# A minibinder for a Burkholderiaceae phospholipid transport protein

The target was the phospholipid transport system substrate-binding protein from Burkholderiaceae.

Target sequence: MFSSVFKKFLVGLCVLGLGVSVSAYAETPEQLIRRLSSNVTTAIKTDAGLKNGSAARVMSYVDTNIMPYVDFRSMVGSVVGPAWGKASAAEQNELLVESKRYLARTYASSLKGGDITSIDVAPTNGNVVRTRINRNNGKPIAVTYSLRNSGGWKVYDVNVQGVSVISTFRSQFKPIADKSGVAGLTAYLKNKR

Starting binder: MKTIEDYKREIRDNAGKGKEKQRELKEKLVKLMKKELSEEEYQRYMDRFSKAMFAGFEGLLDD

Predicted structure:
């Protein structure tokens, strides 16, 4: 049963939803995460596909509203390790596409946004933003975002309940990339359906 | 020399004892699993762990 159990991970990614861009000045990491969290919380409560964890709707929302604020290429590169730099651009791009599809297939059905009641964002002056996702039917989920400024603030790592998402996926997938390259990892993810 | 089961027990016994201790134990467990398990077994454990990451951190403890 994936539903409630896996909502946390994809909600952490989905919580980064897009607001209408105001001037880039003075928006801090805290302000960005607070704006995105508010927007996602509203979207989850009003959109049936997000409430029910529809993979297609979750992926569409994420691509439109979250990916502009995530350094996804850097995150995938960190997961893959040294094999990343040995791959062609075409191989890298294919893995980026398949990684998004894999995440949607694997985790969106466990995403039921209706359980989320609110998201608390802790104040910070830094580039590490701590949040707590409150739920109807479970303990709050601690999610911490690490951001860097590279043409605007972007998330480059997510920590869920003290565990780095990058570190976890690196432990899972780097051995495959080491053995079979980026193209081999892409094939592996396609076959996990 | 600790076994996979020894690390699993230690992680369980130290639940709630601090993020750094849990991280260290889990890293050692994963390293030992890479060494001792077949690739297929390792991938099954890691797949369960990544799927259970948000439900609780005992996914590696549930054989």
């Amino acid at each position: 049963m994936f539903s409630s159990v896996f909502k946390k991970f994809l909600v952490g990614l989905c919580v980064l939803g897009l607001g209408v861009s105001v001037s880039a000045y003075a928006e801090t990491p805290e302000q960005l995460i607070r704006r995105l969290s508010s927007n996602v919380t509203t979207a989850i409560k009003t959109d049936a596909g997000l409430k029910n964890g529809s993979a297609a709707r979750v992926m569409s929302y994420v691509d439109t509203n979250i990916m502009p604020y995530v350094d996804f290429r850097s995150m995938v590169g960190s997961v893959v390790g040294p094999a990343w730099g040995k791959a062609s651009a075409a191989e890298q791009n294919e893995l980026l596409v398949e990684s998004k599809r894999y995440l949607a297939r694997t985790y969106a059905s466990s995403l039921k946004g209706g359980d989320i009641t609110s998201i608390d964002v802790a104040p910070t002056n830094g580039n590490v933003v701590r949040t707590r996702i409150n739920r109807n039917n479970g303990k709050p989920i601690a999610v911490t975002y690490s951001l860097r400024n590279s043409g605007g603030w972007k998330v480059y790592d997510v920590n869920v309940q003290g565990v780095s998402v990058i570190s976890t996926f690196r432990s899972q997938f780097k051995p495959i990339a080491d053995k079979s390259g980026v193209a081999g990892l892409t094939a592996y993810l396609k076959n996990k359906r | 020399m600790k076994t996979i089961e020894d690390y699993k027990r230690e992680i369980r016994d130290n639940a709630g004892k601090g993020k750094e201790k849990q991280r260290e134990l889990k890293e050692k467990l994963v390293k030992l699993m890479k060494k001792e398990l077949s690739e297929e077994e390792y991938q099954r454990y890691m797949d369960r762990f990544s799927k259970a990451m948000f439900a609780g951190f005992e996914g590696l403890l549930d054989d």

All structures and binding effects described here were computed, and none of the binders was made or measured.

## The binder's third helix

The first design changed methionine 53 to tryptophan and was predicted to bind much more weakly than the starting binder. Met53 had nestled against the target's Val163, Val165 and Thr168, whereas the variant found no reliable pose. A rigid indole was probably too bulky for a space that suited a flexible chain.

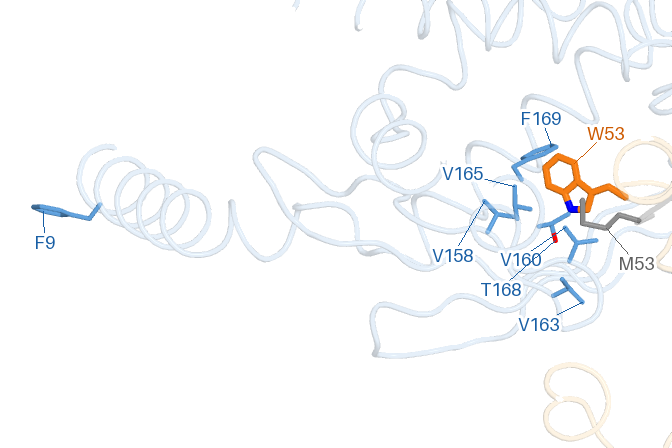
Methionine 53 to tryptophan near the target's Val163, Val165 and Thr168, with the old side chain gray, the new one orange and target residues blue. Here and below, any dashes link polar atoms that lie close in one sampled model; some don't hold up in repeat predictions, and the text doesn't count them.

Changing both tyrosine 42 and glutamine 43 to serine gave a design predicted to bind far more weakly. Tyr42 had hydrogen-bonded to the backbone of the target's Ser171, while Gln43 bonded to the Gln172 backbone and Tyr188 and touched Ile176. Serines presumably could not reach so far, and the complex became uncertain.

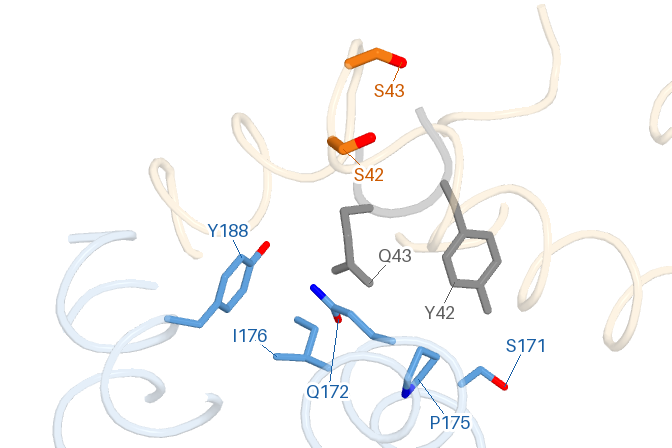
Tyrosine 42 and glutamine 43 to serine, laid onto the earlier pose beside the target's Ser171, Gln172, Ile176 and Tyr188.

With alanine 55 to proline and phenylalanine 57 to isoleucine, predicted binding was again much weaker. Ala55 had no lasting contact, but Phe57, in the adjoining loop, had rested on the target's Val163. Proline may have distorted the helix, or the ring may have been missed; no dependable pose emerged to show which.

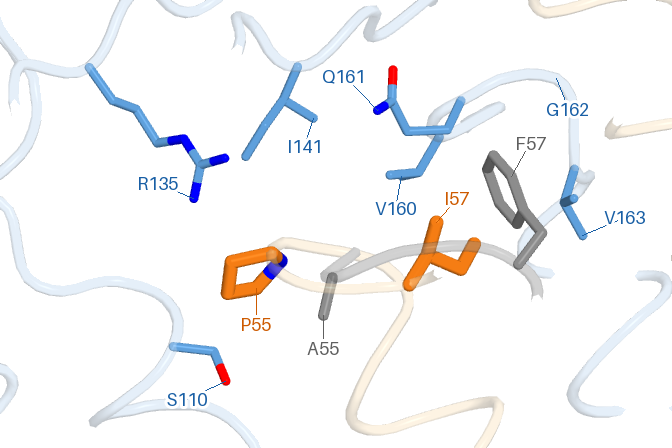
Alanine 55 to proline and phenylalanine 57 to isoleucine near the target's Ser110, Gln161 and Val163.

A design combining methionine 46 to phenylalanine with aspartate 47 to threonine was predicted to bind far more weakly. Met46 had lain along the target's Ser171 and Gln172, and Asp47 had hydrogen-bonded to Gln172 and formed a salt bridge with Lys192. Added bulk or lost charge could explain the failure to dock convincingly.

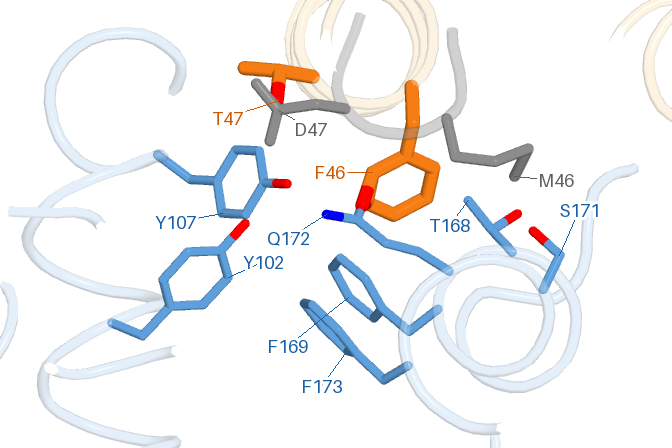
Methionine 46 to phenylalanine and aspartate 47 to threonine beside the target's Ser171 and Gln172.

Serine 50 to proline, lysine 51 to alanine, alanine 55 to phenylalanine and phenylalanine 57 to tyrosine together made predicted binding much weaker. Ser50 had hydrogen-bonded to the target's Tyr107 and Gln172, and Lys51 had leaned on Thr106 and Tyr107. The variant could not be placed reliably. Proline, which lacks a hydroxyl and interrupts helices, was a plausible but unconfirmed cause.

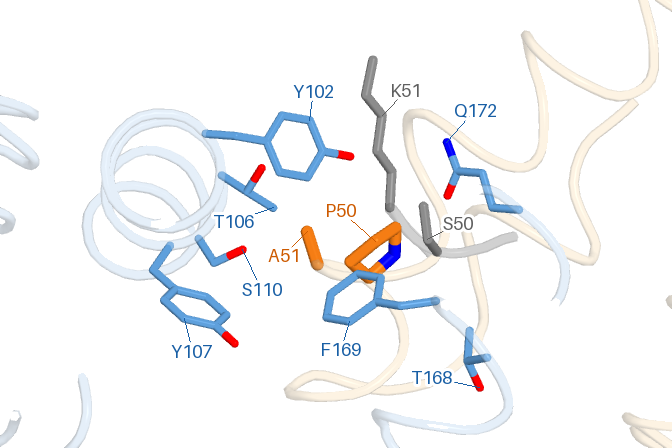
Serine 50 to proline and lysine 51 to alanine near the target's Thr106, Tyr107 and Gln172.

Much weaker binding was also predicted for methionine 46 to asparagine with phenylalanine 54 to glutamine. Polar amides replaced both the methionine on the target's Ser171 and Gln172 and the ring on its Phe9. The loss of nonpolar surface probably left the pose ill defined.

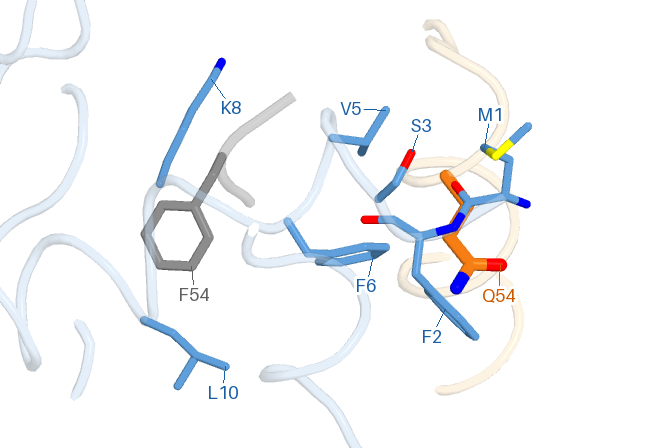
Phenylalanine 54 to glutamine, laid onto the earlier pose near the target's Val5, Phe6 and Leu10.

Aspartate 47 to glutamate, paired with phenylalanine 54 to histidine, was predicted to bind far more weakly. Glutamate kept the charge that had met the target's Lys192 but lengthened its tether, while histidine offered Phe9 a more polar ring. Either could have unsettled the complex, and the starting binder remained the incumbent.

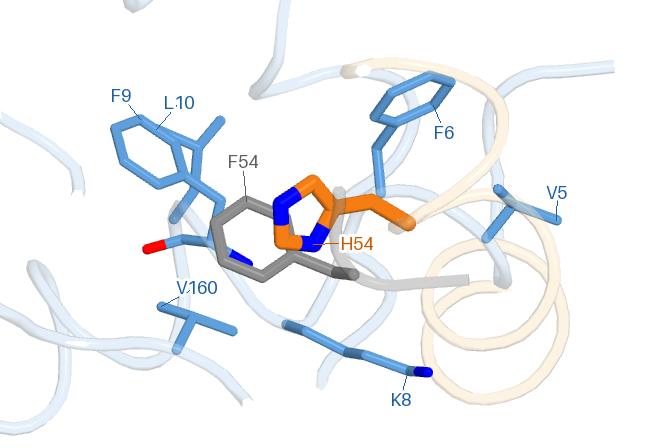
Phenylalanine 54 to histidine, laid onto the earlier pose near the target's Phe6, Phe9 and Val160.

The next design carried phenylalanine 49 to leucine, phenylalanine 54 to methionine, and both alanine 55 and phenylalanine 57 to glutamine, and was predicted to bind more tightly. Where Phe54 had touched the target's Phe9, Met54 settled against Tyr107, Val165 and Phe169, a hydrophobic patch suited to a pliable side chain. Gln55 added a hydrogen bond to the target's Ser110. These gains apparently outweighed the contacts with Val163 and Thr168 given up by Phe49, and with Val163 by Phe57. No change could be credited alone, and all four passed into the new incumbent.

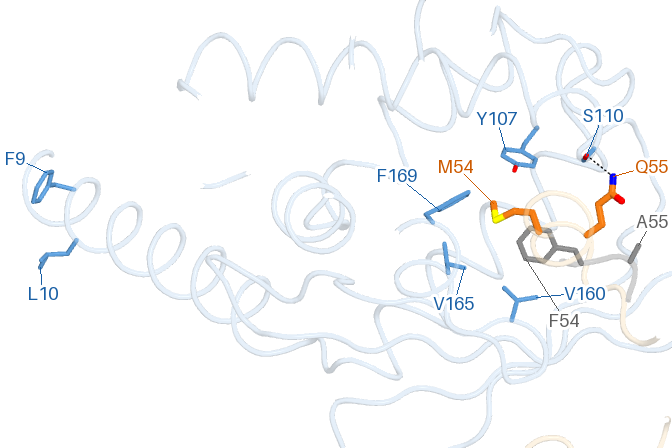
Phenylalanine 54 to methionine and alanine 55 to glutamine among the target's Tyr107, Ser110, Val165 and Phe169.

## The second helix and the loop

Lysine 26 to phenylalanine, in the second helix, was predicted to bind more tightly and was kept. The lysine had made no steady contact, whereas the ring covered the target's Val163, Ser167 and Thr168, an uncharged surface likely to welcome it. The binder shifted, bringing its Gln22, Val30 and Leu49 against the target's Gly162, Ser171 and Thr168, respectively. Its Gln43 slipped away from Tyr188, and its Met54 from Val165.

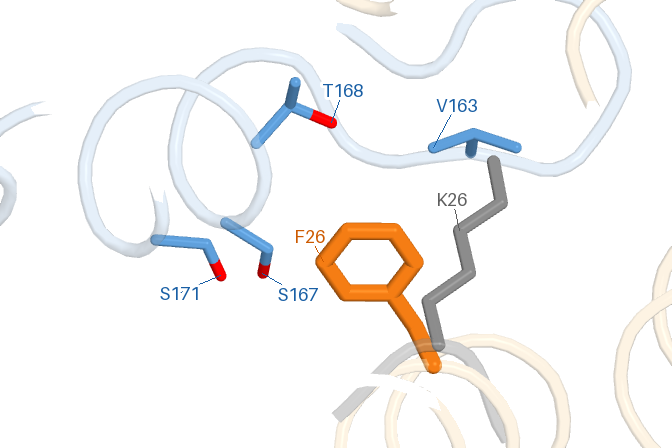
Lysine 26 to phenylalanine, with the old binder laid onto the new pose, beside the target's Val163, Ser167, Thr168 and Ser171.

Glutamate 39 to glutamine with leucine 60 to valine was predicted to bind much more weakly than this incumbent. The neutral amide lost the third helix's salt bridge to the target's Lys179, and the shorter valine in the loop no longer reached Val160 and Gln161. The binder's Tyr42 and Gln57 also lost contacts, although Met54 regained Val165. Loosening both ends of the interface probably accounted for the drop.

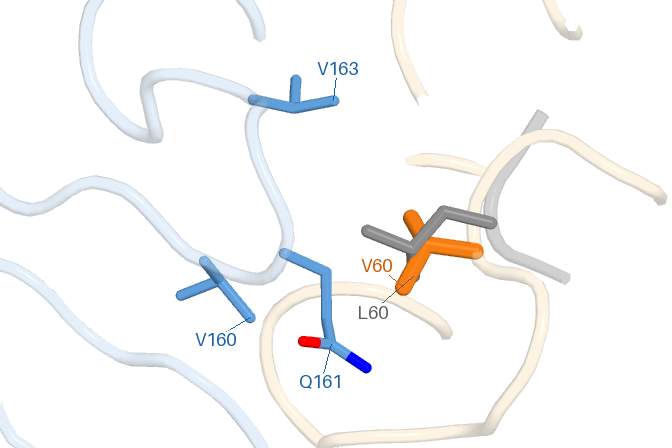
Leucine 60 to valine near the target's Val160, Gln161 and Val163.

Tighter binding was predicted for lysine 8 to methionine with glutamine 57 to phenylalanine, and both were carried forward. Position 8, in the first helix, made no steady contact in either form. The restored Phe57 traded a backbone hydrogen bond to the target's Gln161 for packing against Gln161 and Val163. The pose moved again, drawing the binder's Ala15, Lys19 and Gln22 toward the target's Gln161 and Gly162, and separating its Lys51 from the like-charged Lys192. Its Phe26 left Ser167, and its Leu49 left Thr168. The ring seemed the likelier contributor, though the changes were not tested apart.

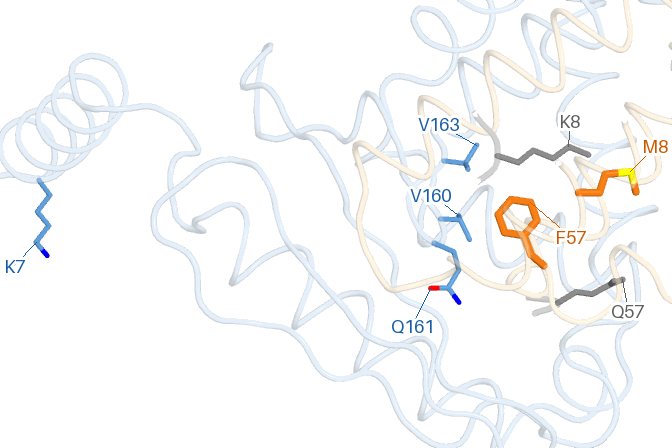
Glutamine 57 to phenylalanine and lysine 8 to methionine, with the target's Lys7, Gln161 and Val163.

Aspartate 47 to asparagine and glutamate 58 to alanine gave a design predicted to bind more weakly. Asn47 hydrogen-bonded to the target's Lys192 but gave up the salt bridge and the bond to Gln172. In the loop, Glu58 had paired with the target's Arg135 and bonded to the Lys139 backbone, and alanine did neither. Removing acids that faced basic residues was the probable cost.

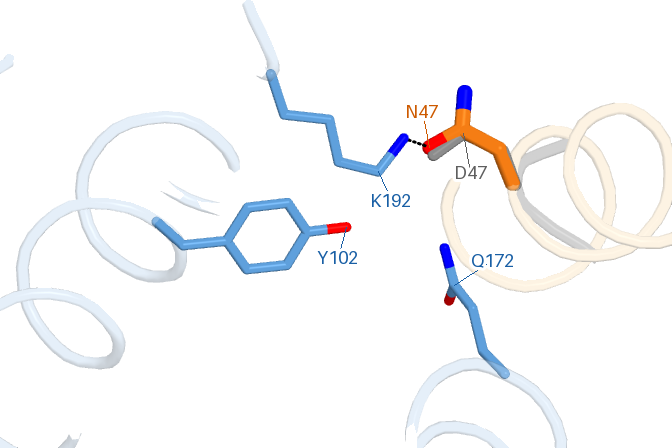
Aspartate 47 to asparagine beside the target's Tyr102, Gln172 and Lys192.

## The core and its neighbors

Returning leucine 49 to phenylalanine produced a new incumbent, predicted to bind more tightly. Leucine had made no steady contact, but the longer ring reached the target's Val163 and Thr168, and the binder's Phe26 recovered Ser167. This suggested that the earlier design introducing Leu49 had improved despite it.

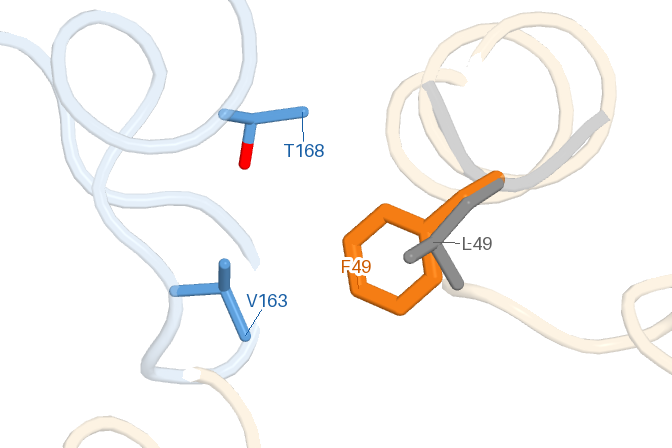
Leucine 49 to phenylalanine beside the target's Val163 and Thr168.

Aspartate 47 to tyrosine with lysine 51 to arginine was predicted to bind about as tightly as the incumbent, and was not adopted. Tyr47 abandoned the target's Gln172 and Lys192 for Thr106, while Arg51 kept the lysine's packing and added a hydrogen bond to the Thr106 backbone. Either the new contacts offset the losses, or the Asp47 salt bridge mattered little here.

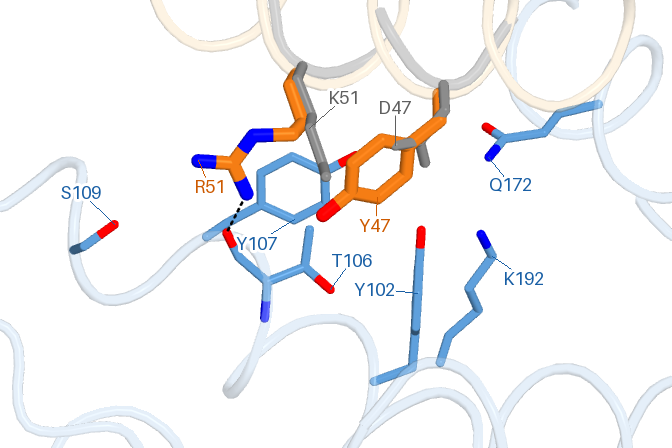
Aspartate 47 to tyrosine and lysine 51 to arginine near the target's Thr106, Tyr107, Gln172 and Lys192.

Phenylalanine 49 to tyrosine was predicted to bind more weakly. The ring still touched the target's Thr168 but left Val163, and the binder's Met46 lost Thr168. The added hydroxyl, with no hydrogen-bond partner on the target, probably fitted poorly in this nonpolar spot.

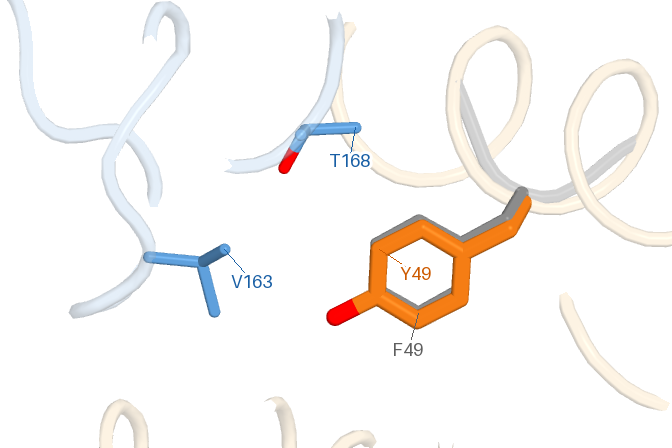
Phenylalanine 49 to tyrosine beside the target's Val163 and Thr168.

Glutamine 22 to aspartate, tyrosine 42 to isoleucine, aspartate 47 to glutamate and phenylalanine 49 to glutamine were together predicted to bind far more weakly. Gln22 and Tyr42 had donated hydrogen bonds to the target's backbone at Gln161 and Ser171, which their replacements' side chains could not do. Gln49 also put a polar group where the ring had met Val163. Without a trustworthy pose, the loss could not be apportioned.

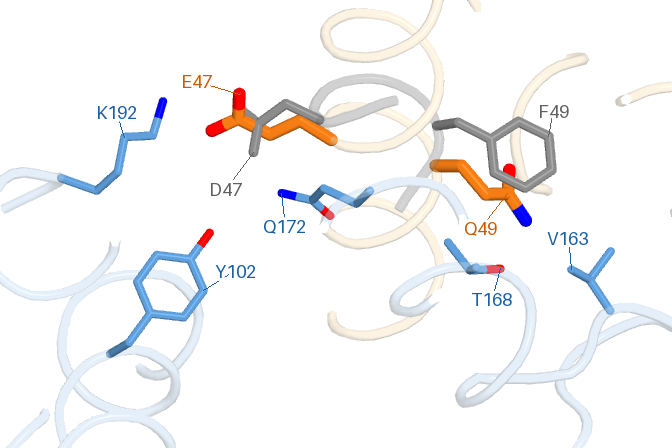
Aspartate 47 to glutamate and phenylalanine 49 to glutamine near the target's Val163, Thr168, Gln172 and Lys192.

## The rim

Glutamine 55 to serine left predicted binding essentially unchanged, so the incumbent stood. By now Gln55 only grazed the target's Ser110, Arg135 and Ile141, and serine still brushed the latter two. There was apparently little to lose.

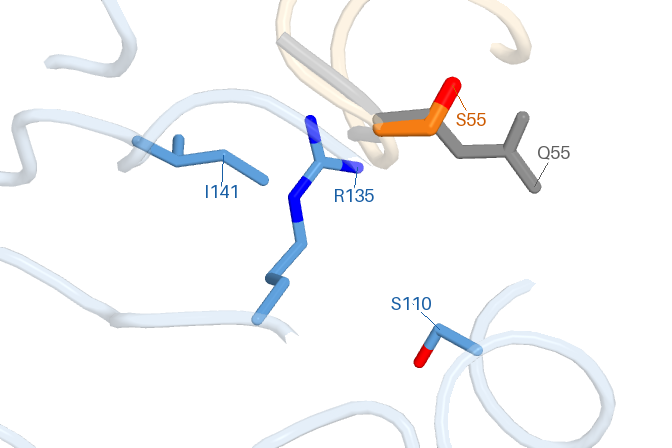
Glutamine 55 to serine near the target's Ser110, Arg135 and Ile141.

Lysine 19 to aspartate with glutamine 55 to alanine was predicted to bind about equally well and was not kept. Asp19 exchanged contact with the target's Gly162 for a salt bridge to Arg130, while Ala55 remained marginal. Salt bridges at an exposed edge often add little, because water competes for both charges.

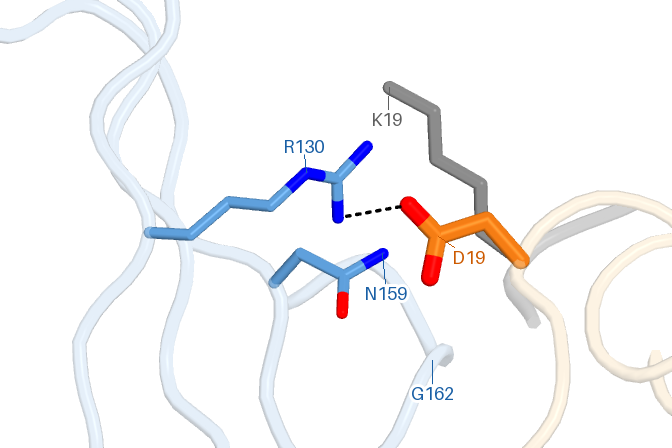
Lysine 19 to aspartate near the target's Arg130, Asn159 and Gly162.

## What the target favored

The best design was the incumbent established by restoring Phe49. It differed from the start by Met8, Phe26, Met54 and Gln55, and was predicted to bind much more tightly, with a confidently modelled interface.

Final binder: MKTIEDYMREIRDNAGKGKEKQRELFEKLVKLMKKELSEEEYQRYMDRFSKAMMQGFEGLLDD

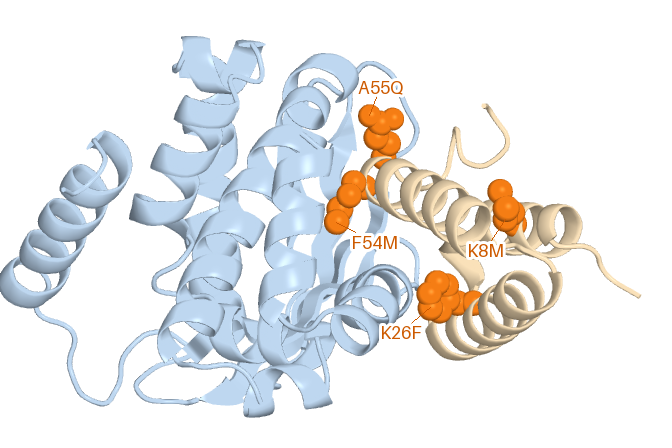
The final complex, with the target pale blue, the binder pale orange and side chains that differ from the start as orange spheres.

The predictions favored nonpolar cover over the target's surface from Val163 to Phe169. Phenylalanines at binder positions 26 and 49 had the clearest support, each from a single change. Methionine was preferred to tryptophan at 53, while Met54 and Phe57 arrived in improved combinations.

Around this core, the favored design kept Met46, the hydrogen-bonding Gln22, Tyr42, Gln43 and Ser50, and the acids Glu39, Asp47 and Glu58 facing the target's Lys179, Lys192 and Arg135. These were altered only in groups, so their individual worth remained uncertain, and Asp47 was replaceable in one pairing. Positions 19 and 55 appeared tolerant. The predictions argued against excess bulk at 53, polar or smaller side chains at 49 and, less directly, polar residues at 54, proline in the third helix and the removal of acids facing the target's basic residues.